Student: Which surface of the target does this antibody Fv cover?

Tutor: A patch of strands and neighboring loops on a TF-B3 domain-containing protein from Saliceae, where charged and nonpolar side chains mingle. All structures and binding changes here are computed, not measured in a lab.

Student: Here is the target: MSVNMPKHLFEKKLSKTDIENRMSVPMKSLDAFRIPKGEHSKDFGVTDIHGKRWRFRYSTRKSDRHPKPVLSSGWIEFAKKRGLKVGDEVTFSVVGMKGAEDLELGIQARKKIKLFGEVFWSNPL

And the starting antibody: VH: QVQLVQSGAEVKKPGASVKVSCKAFGYTFTDHDIHWVRQAPGQGLEWVGWIWPGNGDTKYAQKFQGRVTMTRDTSISTAYMELSRLRSDDTAVYYCARSPKITGIFLLVVWGQGTMVTVSS VL: DIQMTQSPSSVSASVGDRVTIACRASQDVSFLLNWYQQRPGKAPQLLIYAADFLHSGVPSRFSGSGSGTDFTLTINSLQPEDFATYYCQQSKDYRVTFGGGTKLEIK

Structure prediction before any mutation:
């Protein structure tokens, strides 16, 4: 009996910059993405837990030291739709493959809940 | 509908070079990496390298550095692998294979039919 | 390079049997482990990707499991067309490596 569970690419607790401007992407996920030479960004789709498709822009920010990857276009709309705040958590996963063309990615979020000094997490959103 | 069609079998003498072609059909050639994998008779699969046809970037297995060159011609959607200074232990079937569009995940989804290269005296 | 070790190198089994094939990576590859089937005289074909996702058209009797360094491929209720050689392959590093293969033979 086969059960296809999402495979987590990364999880991140959101900063103020992440929810207001652009989300920085953990460096280890760079192995999963490559931007074509001469380009600074690549758009990709993700599917949320409700089956809705979102289009995000994955790009490298220029810096004095090393380019750092971020999500920009499309991400802010998602964060607003889910009411995400600083300290909430987002998870990106592989959920399948779209034909022979591209991997299908999933996104879910969890809200941070603090009660009596303890941290709990909501069900996925 | 998506397929990779390779050039025909080759017989070479030690010291020669061989160039195998891999023509792509049914997709945007420049969007996906092409990998080359070989298999000696009765042996397992051995990765040779990859090329991204979009810009010509390549990576080669250390074993083949200095002897292999991968190129492409985007006008005819064809990738090439050239192996020089052939030895008898280069005798193998050489496969091309295409990755999904997200190239940092090295998954070989579509395979060519293979090209037998025989190196003998 | 990330070394991939498969076991057993061969296995004899009958139609209807359950077969399990193991693959071990020399370092953590997370879920980035794929399985290929190669029938005699044919090119390899993708079977399972990301440790346990079945590629389109692959029968549900095939399943994968594992993460990190230890992975398995399981074939439930073996069919005549399943007699082939199976390879694991890590996709964590650009320097792709394959396991040595497991030949599944009819008993």
């Amino acid at each position: 009996m086969s059960v296809n569970m999402p495979k987590h690419l990364f999880e991140k607790k959101l900063s103020k910059t992440d929810i207001e401007n652009r989300m920085s992407v953990p460096m280890k996920s760079l192995d999963a993405f490559r931007i074509p030479k001469g380009e600074h960004s690549k758009d990709f789709g993700v599917t949320d837990i409700h089956g809705k498709r979102w289009r995000f822009r994955y790009s490298t920010r220029k810096s004095d030291r090393h380019p750092k990857p971020v999500l920009s276009s499309g991400w802010i709309e998602f964060a607003k739709k889910r009411g995400l705040k600083v300290g909430d958590e987002v998870t990106f996963s592989v959920v399948g493959m779209k034909g022979a063309e591209d991997l299908e990615l999933g996104i879910q979020a969890r809200k941070k809940i603090k009660l009596f000094g303890e941290v709990f997490w909501s069900n996925p959103l | 509908q998506v397929q990779l069609v390779q050039s025909g079998a080759e017989v070479k003498k030690p010291g020669a070079s061989v160039k195998v072609s891999c023509k792509a059909f049914g997709y945007t050639f420049t969007d996906h990496d092409i990998h080359w994998v070989r298999q000696a008779p009765g042996q397992g699969l051995e990765w040779v390298g990859w090329i991204w046809p979009g810009n010509g970037d390549t990576k080669y297995a250390q074993k083949f550095q200095g002897r292999v060159t991968m190129t492409r011609d985007t006008s005819i959607s064809t990738a090439y692998m050239e192996l020089s200074r052939l030895r008898s232990d280069d005798t193998a079937v050489y496969y091309c294979a295409r990755s999904p569009k997200i190239t940092g995940i090295f998954l070989l989804v579509v395979w060519g039919q293979g090209t037998m290269v025989t190196v003998s005296s | 390079d990330i070394q991939m070790t498969q076991s057993p190198s061969s296995v004899s089994a009958s139609v209807g049997d359950r077969v399990t094939i193991a693959c071990r990576a020399s370092q953590d590859v997370s879920f980035l482990l794929n399985w290929y089937q190669q029938r005699p005289g044919k090119a390899p074909q993708l079977l399972i990707y990301a440790a346990d996702f079945l590629h389109s058209g692959v029968p549900s009797r095939f399943s994968g499991s594992g993460s990190g360094t230890d992975f398995t491929l399981t074939i439930n209720s073996l069919q005549p067309e399943d007699f082939a050689t199976y390879y694991c392959q890590q996709s964590k590093d650009y320097r792709v490596t394959f396991g040595g293969g497991t030949k599944l033979e009819i008993k």

How do we name the residues?

Tutor: H: and L: mark the antibody's heavy and light chains, and target residues have no prefix. Numbering is sequential along each chain. Each mutant is compared with the template, meaning the best design so far.

Student: What happens to binding in the L:A50D mutant?

Tutor: It is predicted to fall sharply. L:A50, in CDR-L2, only grazes K7. With aspartate there is no reliable pose, so the cause is uncertain. Perhaps the spot is too tight for a larger, charged group, even beside a lysine. Alanine stays.

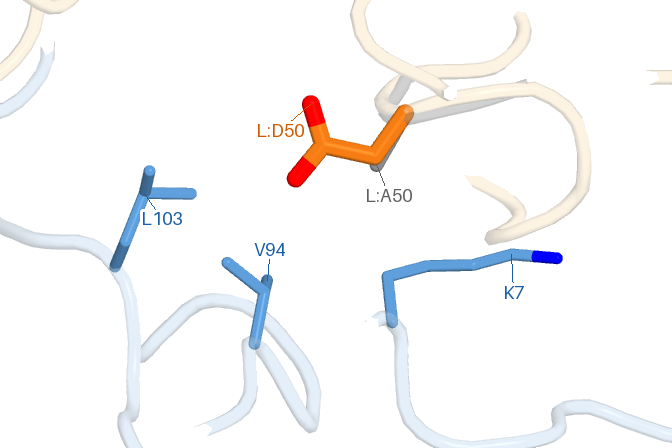
L:A50D laid onto the template's pose near K7, V94 and L103, with the old side chain gray, the new one orange and target residues blue. In every panel, a dashed line is a polar contact in that particular model; only those that persist from model to model count as bonds in the text.

Student: Is L:L54T predicted to improve on the template?

Tutor: No, the two are roughly equal. Neither leucine nor threonine at this CDR-L2 position keeps a steady contact with the target, which probably explains the indifference. The template is unchanged.

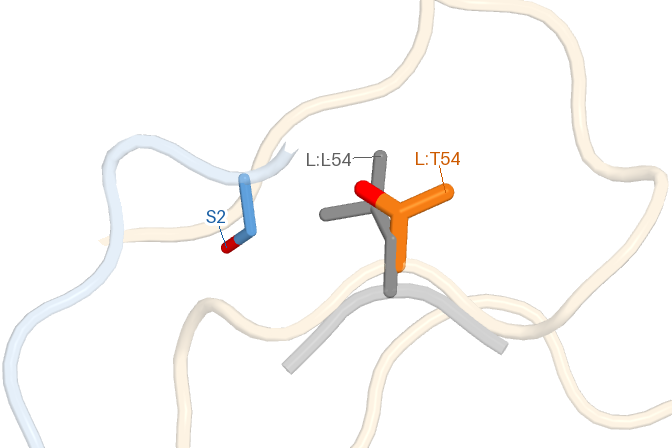
The L:L54T swap, shown with target S2.

Student: Tell me whether H:D57E gains or loses affinity.

Tutor: Neither; predicted affinity is about the same. H:D57, in CDR-H2, has no lasting contact, while glutamate, a carbon longer, reaches R34 for a salt bridge. That arginine already pairs with H:D33, so another acid may add little. The template keeps aspartate.

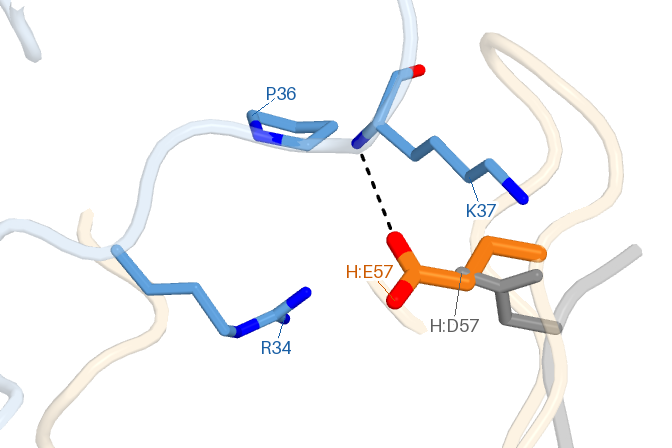
H:D57E beside target R34, P36 and K37.

Student: Frankly, is L:F31E bad news for binding?

Tutor: Yes, predicted binding suffers. The CDR-L1 phenylalanine rests against K7 and H8, and the glutamate mutant cannot be placed with confidence. An acid might seem a natural partner for lysine, but the site appears to prefer a nonpolar face. The swap is dropped.

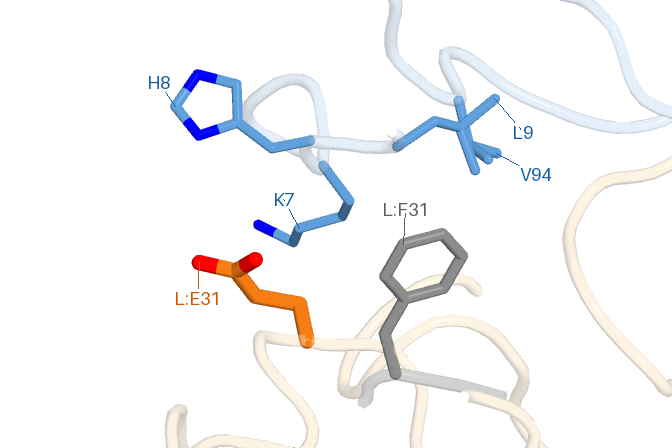
L:F31E with target K7, H8, L9 and V94.

Student: What does H:H32R do to binding?

Tutor: It is expected to stay put. The CDR-H1 histidine lies against E101 and hydrogen-bonds to it. Arginine forms a salt bridge with E101 and bonds to its backbone, but the backbone of H:I102 loses its hydrogen bond to D102. Gain and loss may cancel, and histidine remains.

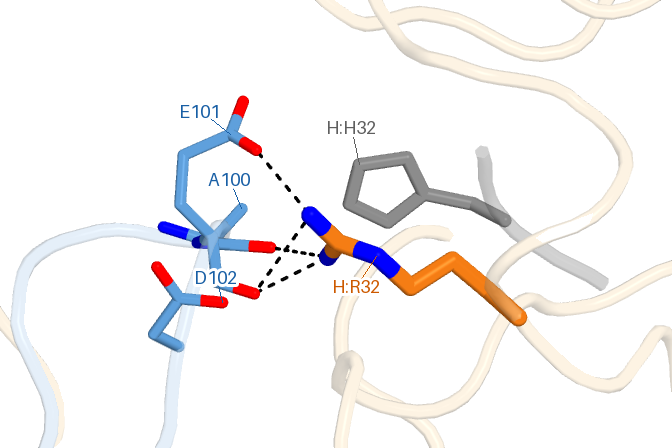
H:H32R near target A100, E101 and D102.

Student: Would L:F53M count as an improvement?

Tutor: No, it is modelled as about level. The CDR-L2 ring covers N4, K7, V95 and G96, whereas methionine keeps only V95 and G96. That suggests the nonpolar contact with this strand is the useful part, and either side chain can supply it. The template stands.

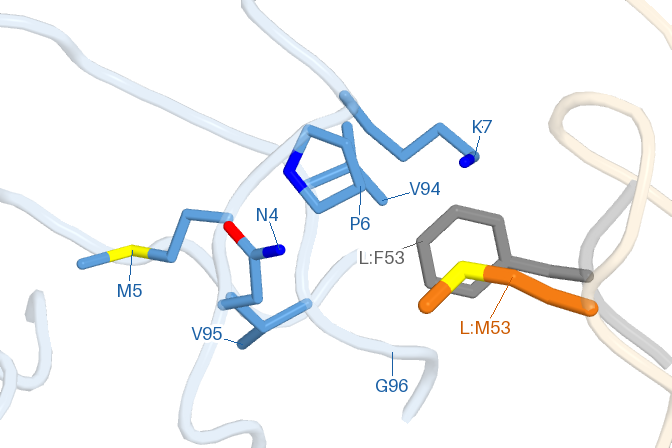
L:F53M with target N4, K7, V95 and G96.

Student: Does H:I102K gain affinity or lose it?

Tutor: Computed affinity hardly moves. In CDR-H3, H:I102 touches F33 and D102, and its backbone hydrogen-bonds to D102. Lysine lies against L103 and L105 instead, so its long hydrocarbon stem may be a fair substitute for isoleucine. The swap is not carried forward.

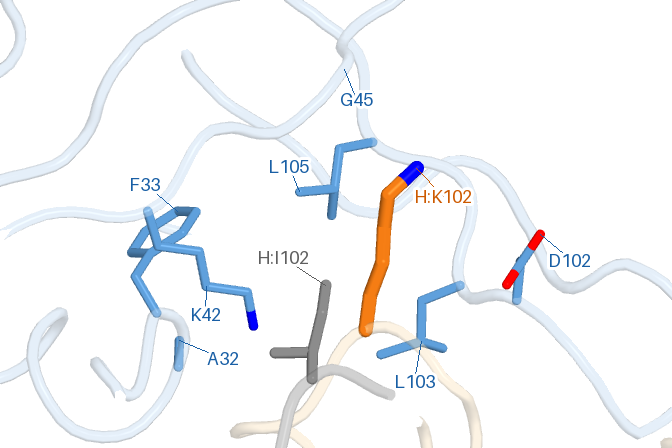
H:I102K among target F33, D102, L103 and L105.

Student: Is H:W52Y bad news?

Tutor: No, good news: predicted binding rises. The CDR-H2 tryptophan meets only P36, while tyrosine lies along R34, I35 and P36. H:T103 also gains a hydrogen bond to the A32 backbone. The smaller ring seems to fit this loop better, and this mutant becomes the template.

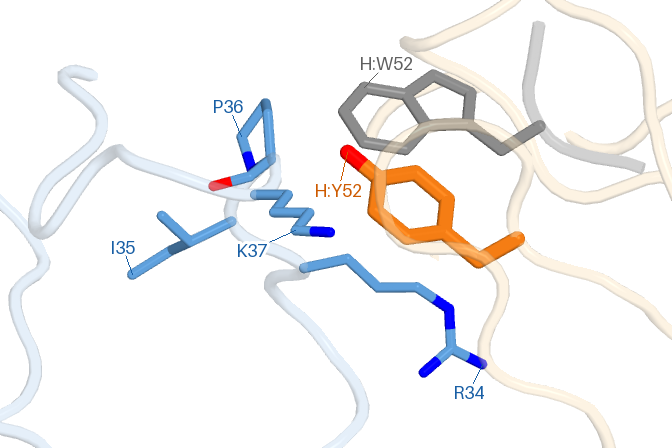
H:W52Y beside target R34, I35, P36 and K37.

Student: What happens to binding with L:D52N?

Tutor: It is predicted to go down. L:D52, in CDR-L2, forms a salt bridge with K7, but asparagine merely brushes S2, N4 and K7. Elsewhere, H:Y52 parts from P36 and H:I102 from F33. Since aspartate and asparagine are so alike in shape, the charge is probably what matters. Aspartate stays.

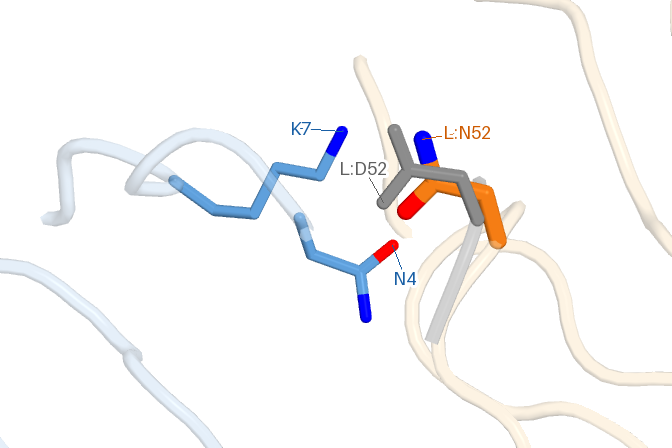
L:D52N with target N4 and K7.

Student: Is H:I102G expected to beat the template?

Tutor: No, it is a predicted step backward. In this template the isoleucine nestles against F33, D102, L103 and L105, its backbone bonded to D102. Glycine only skims A32, R34 and K42. The hydrogen bonds from H:G54 to K37 and H:T103 to A32 vanish, as does the contact of H:P100 with L103. Given that lysine is tolerated, the position may need bulk, or a backbone less flexible than glycine's. Isoleucine is kept.

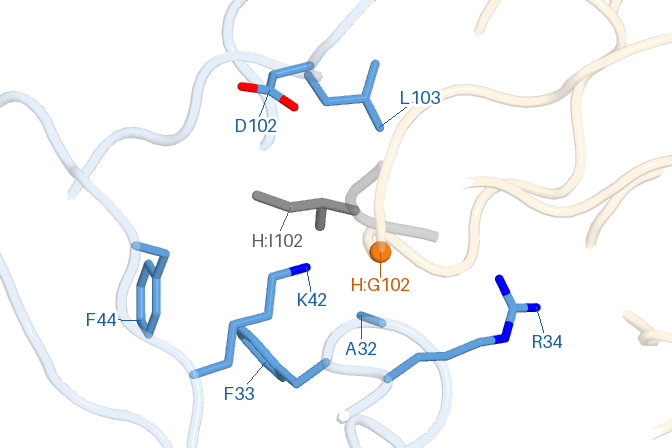
H:I102G among target A32, F33, R34, K42, D102 and L103.

Student: Tell me which way affinity goes with H:G104N.

Tutor: It gains predicted affinity. This CDR-H3 glycine makes only glancing contact with L9, A32 and L103. Asparagine sits against D31 and R34 and hydrogen-bonds to the F33 backbone, while H:I105 settles onto A32. In exchange, H:Y52 leaves R34, and H:G54 and H:N55 let go of K37. The closer fit of CDR-H3 apparently outweighs those losses. The swap joins H:W52Y in the template.

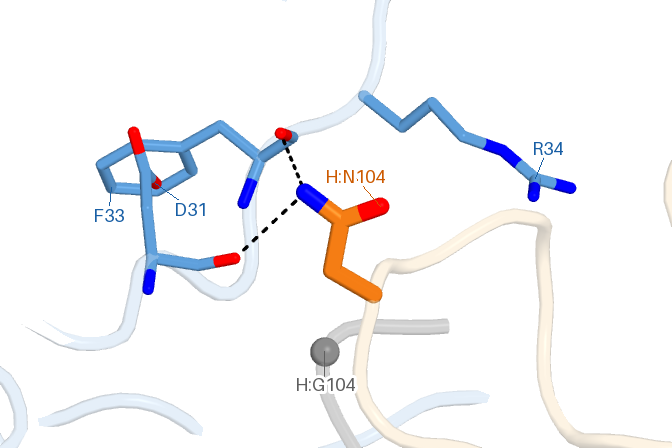
H:G104N near target D31, F33 and R34, with the old binder laid onto the new pose.

Student: Honestly, does L:F31Y spell trouble?

Tutor: Yes, modelled binding suffers badly. L:F31 now leans on K7 and V94, and the tyrosine mutant has no trustworthy pose, so contacts cannot explain the drop. The added hydroxyl may be unwelcome against a nonpolar patch, which would also fit the glutamate result. Phenylalanine stays.

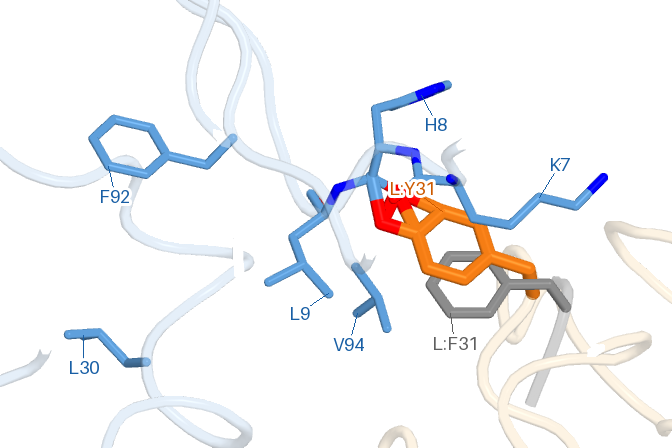
L:F31Y with target K7, H8, L9, L30, F92 and V94.

Student: How does binding respond to H:N104D?

Tutor: It is predicted to drop steeply. Aspartate touches A32 and bonds to its backbone, giving up asparagine's contacts with D31, F33 and R34. The H:K101 backbone gains a bond to D102, but E101 loses its hydrogen bond with H:H32 and its salt bridge with H:R98. Aspartate lacks the amide's hydrogen-bond donor and may be repelled by D31; either could unsettle the loop. The template keeps asparagine.

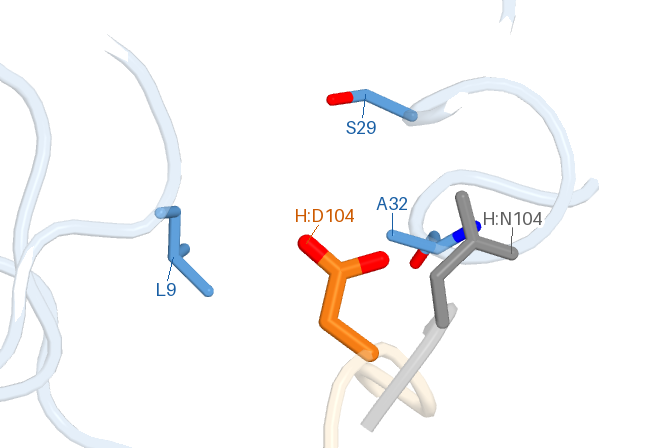
H:N104D near target L9, S29 and A32, with the old binder laid onto the new pose.

Student: Is H:T103Q an improvement on the template?

Tutor: No, it is computed to be worse. This CDR-H3 threonine hydrogen-bonds to the A32 backbone. Glutamine lies against A32 and R34 and bonds to the R34 backbone instead. H:Y52 shifts from P36 to R34 and H:G54 regains its bond to K37, but H:H32 and H:K101 lose their hydrogen bonds with E101. The longer side chain may favor one edge of the site at the other's expense. Threonine remains.

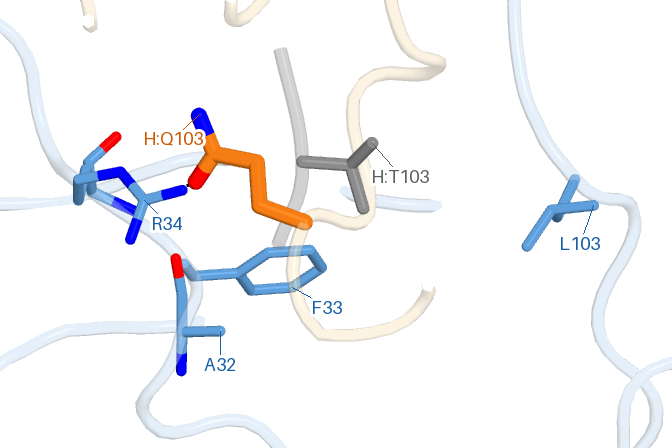
H:T103Q with target A32, F33, R34 and L103.

Student: On the current template, does H:D57E gain or lose affinity?

Tutor: It gains, by prediction, and is kept. Aspartate now touches K37; glutamate holds that contact and adds a hydrogen bond to the K37 backbone. The backbones of H:T103 and H:N104 gain bonds to R34 and A32 respectively, and L:F31 reaches target L30. The same swap is neutral on the starting antibody, so the intervening changes probably put its extra length to use.

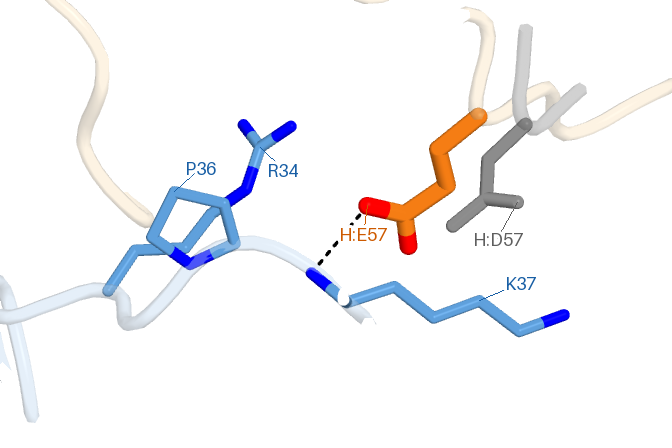
H:D57E with target R34, P36 and K37.

Student: Which design ranks highest overall?

Tutor: H:W52Y/H:D57E/H:G104N, which is predicted to bind far better than the start and has a confidently modelled interface.

Its sequence is: VH: QVQLVQSGAEVKKPGASVKVSCKAFGYTFTDHDIHWVRQAPGQGLEWVGWIYPGNGETKYAQKFQGRVTMTRDTSISTAYMELSRLRSDDTAVYYCARSPKITNIFLLVVWGQGTMVTVSS VL: DIQMTQSPSSVSASVGDRVTIACRASQDVSFLLNWYQQRPGKAPQLLIYAADFLHSGVPSRFSGSGSGTDFTLTINSLQPEDFATYYCQQSKDYRVTFGGGTKLEIK

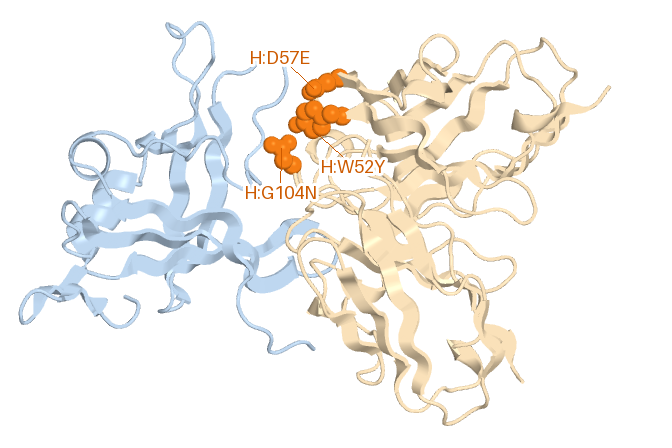
The whole final complex, with the target pale blue, the binder pale orange and side chains that differ from the start as orange spheres.

Student: So what does this target want from a binder?

Tutor: The predictions favor a close fit to the loop from D31 to K37, especially through hydrogen bonds to its backbone. That means a short polar threonine at H:103, a neutral amide at H:104 and, in their company, glutamate at H:57. Tyrosine suits H:52 against P36, and H:102 appears to need a substantial side chain.

On the light chain they favor an acid at L:52 for K7, phenylalanine at L:31, a small residue at L:50 and a nonpolar one at L:53. The modelled interface also rests on H:D33 and H:W50 at R34, H:H32 and H:R98 at E101, and L:Y49 at M97, though of these only H:H32 is varied here.

They argue against aspartate at L:50 or H:104, glutamate or tyrosine at L:31, glycine at H:102, glutamine at H:103 and removing the charge at L:52. Nor do they reward a new salt bridge for its own sake: a swap has to suit the contacts around it.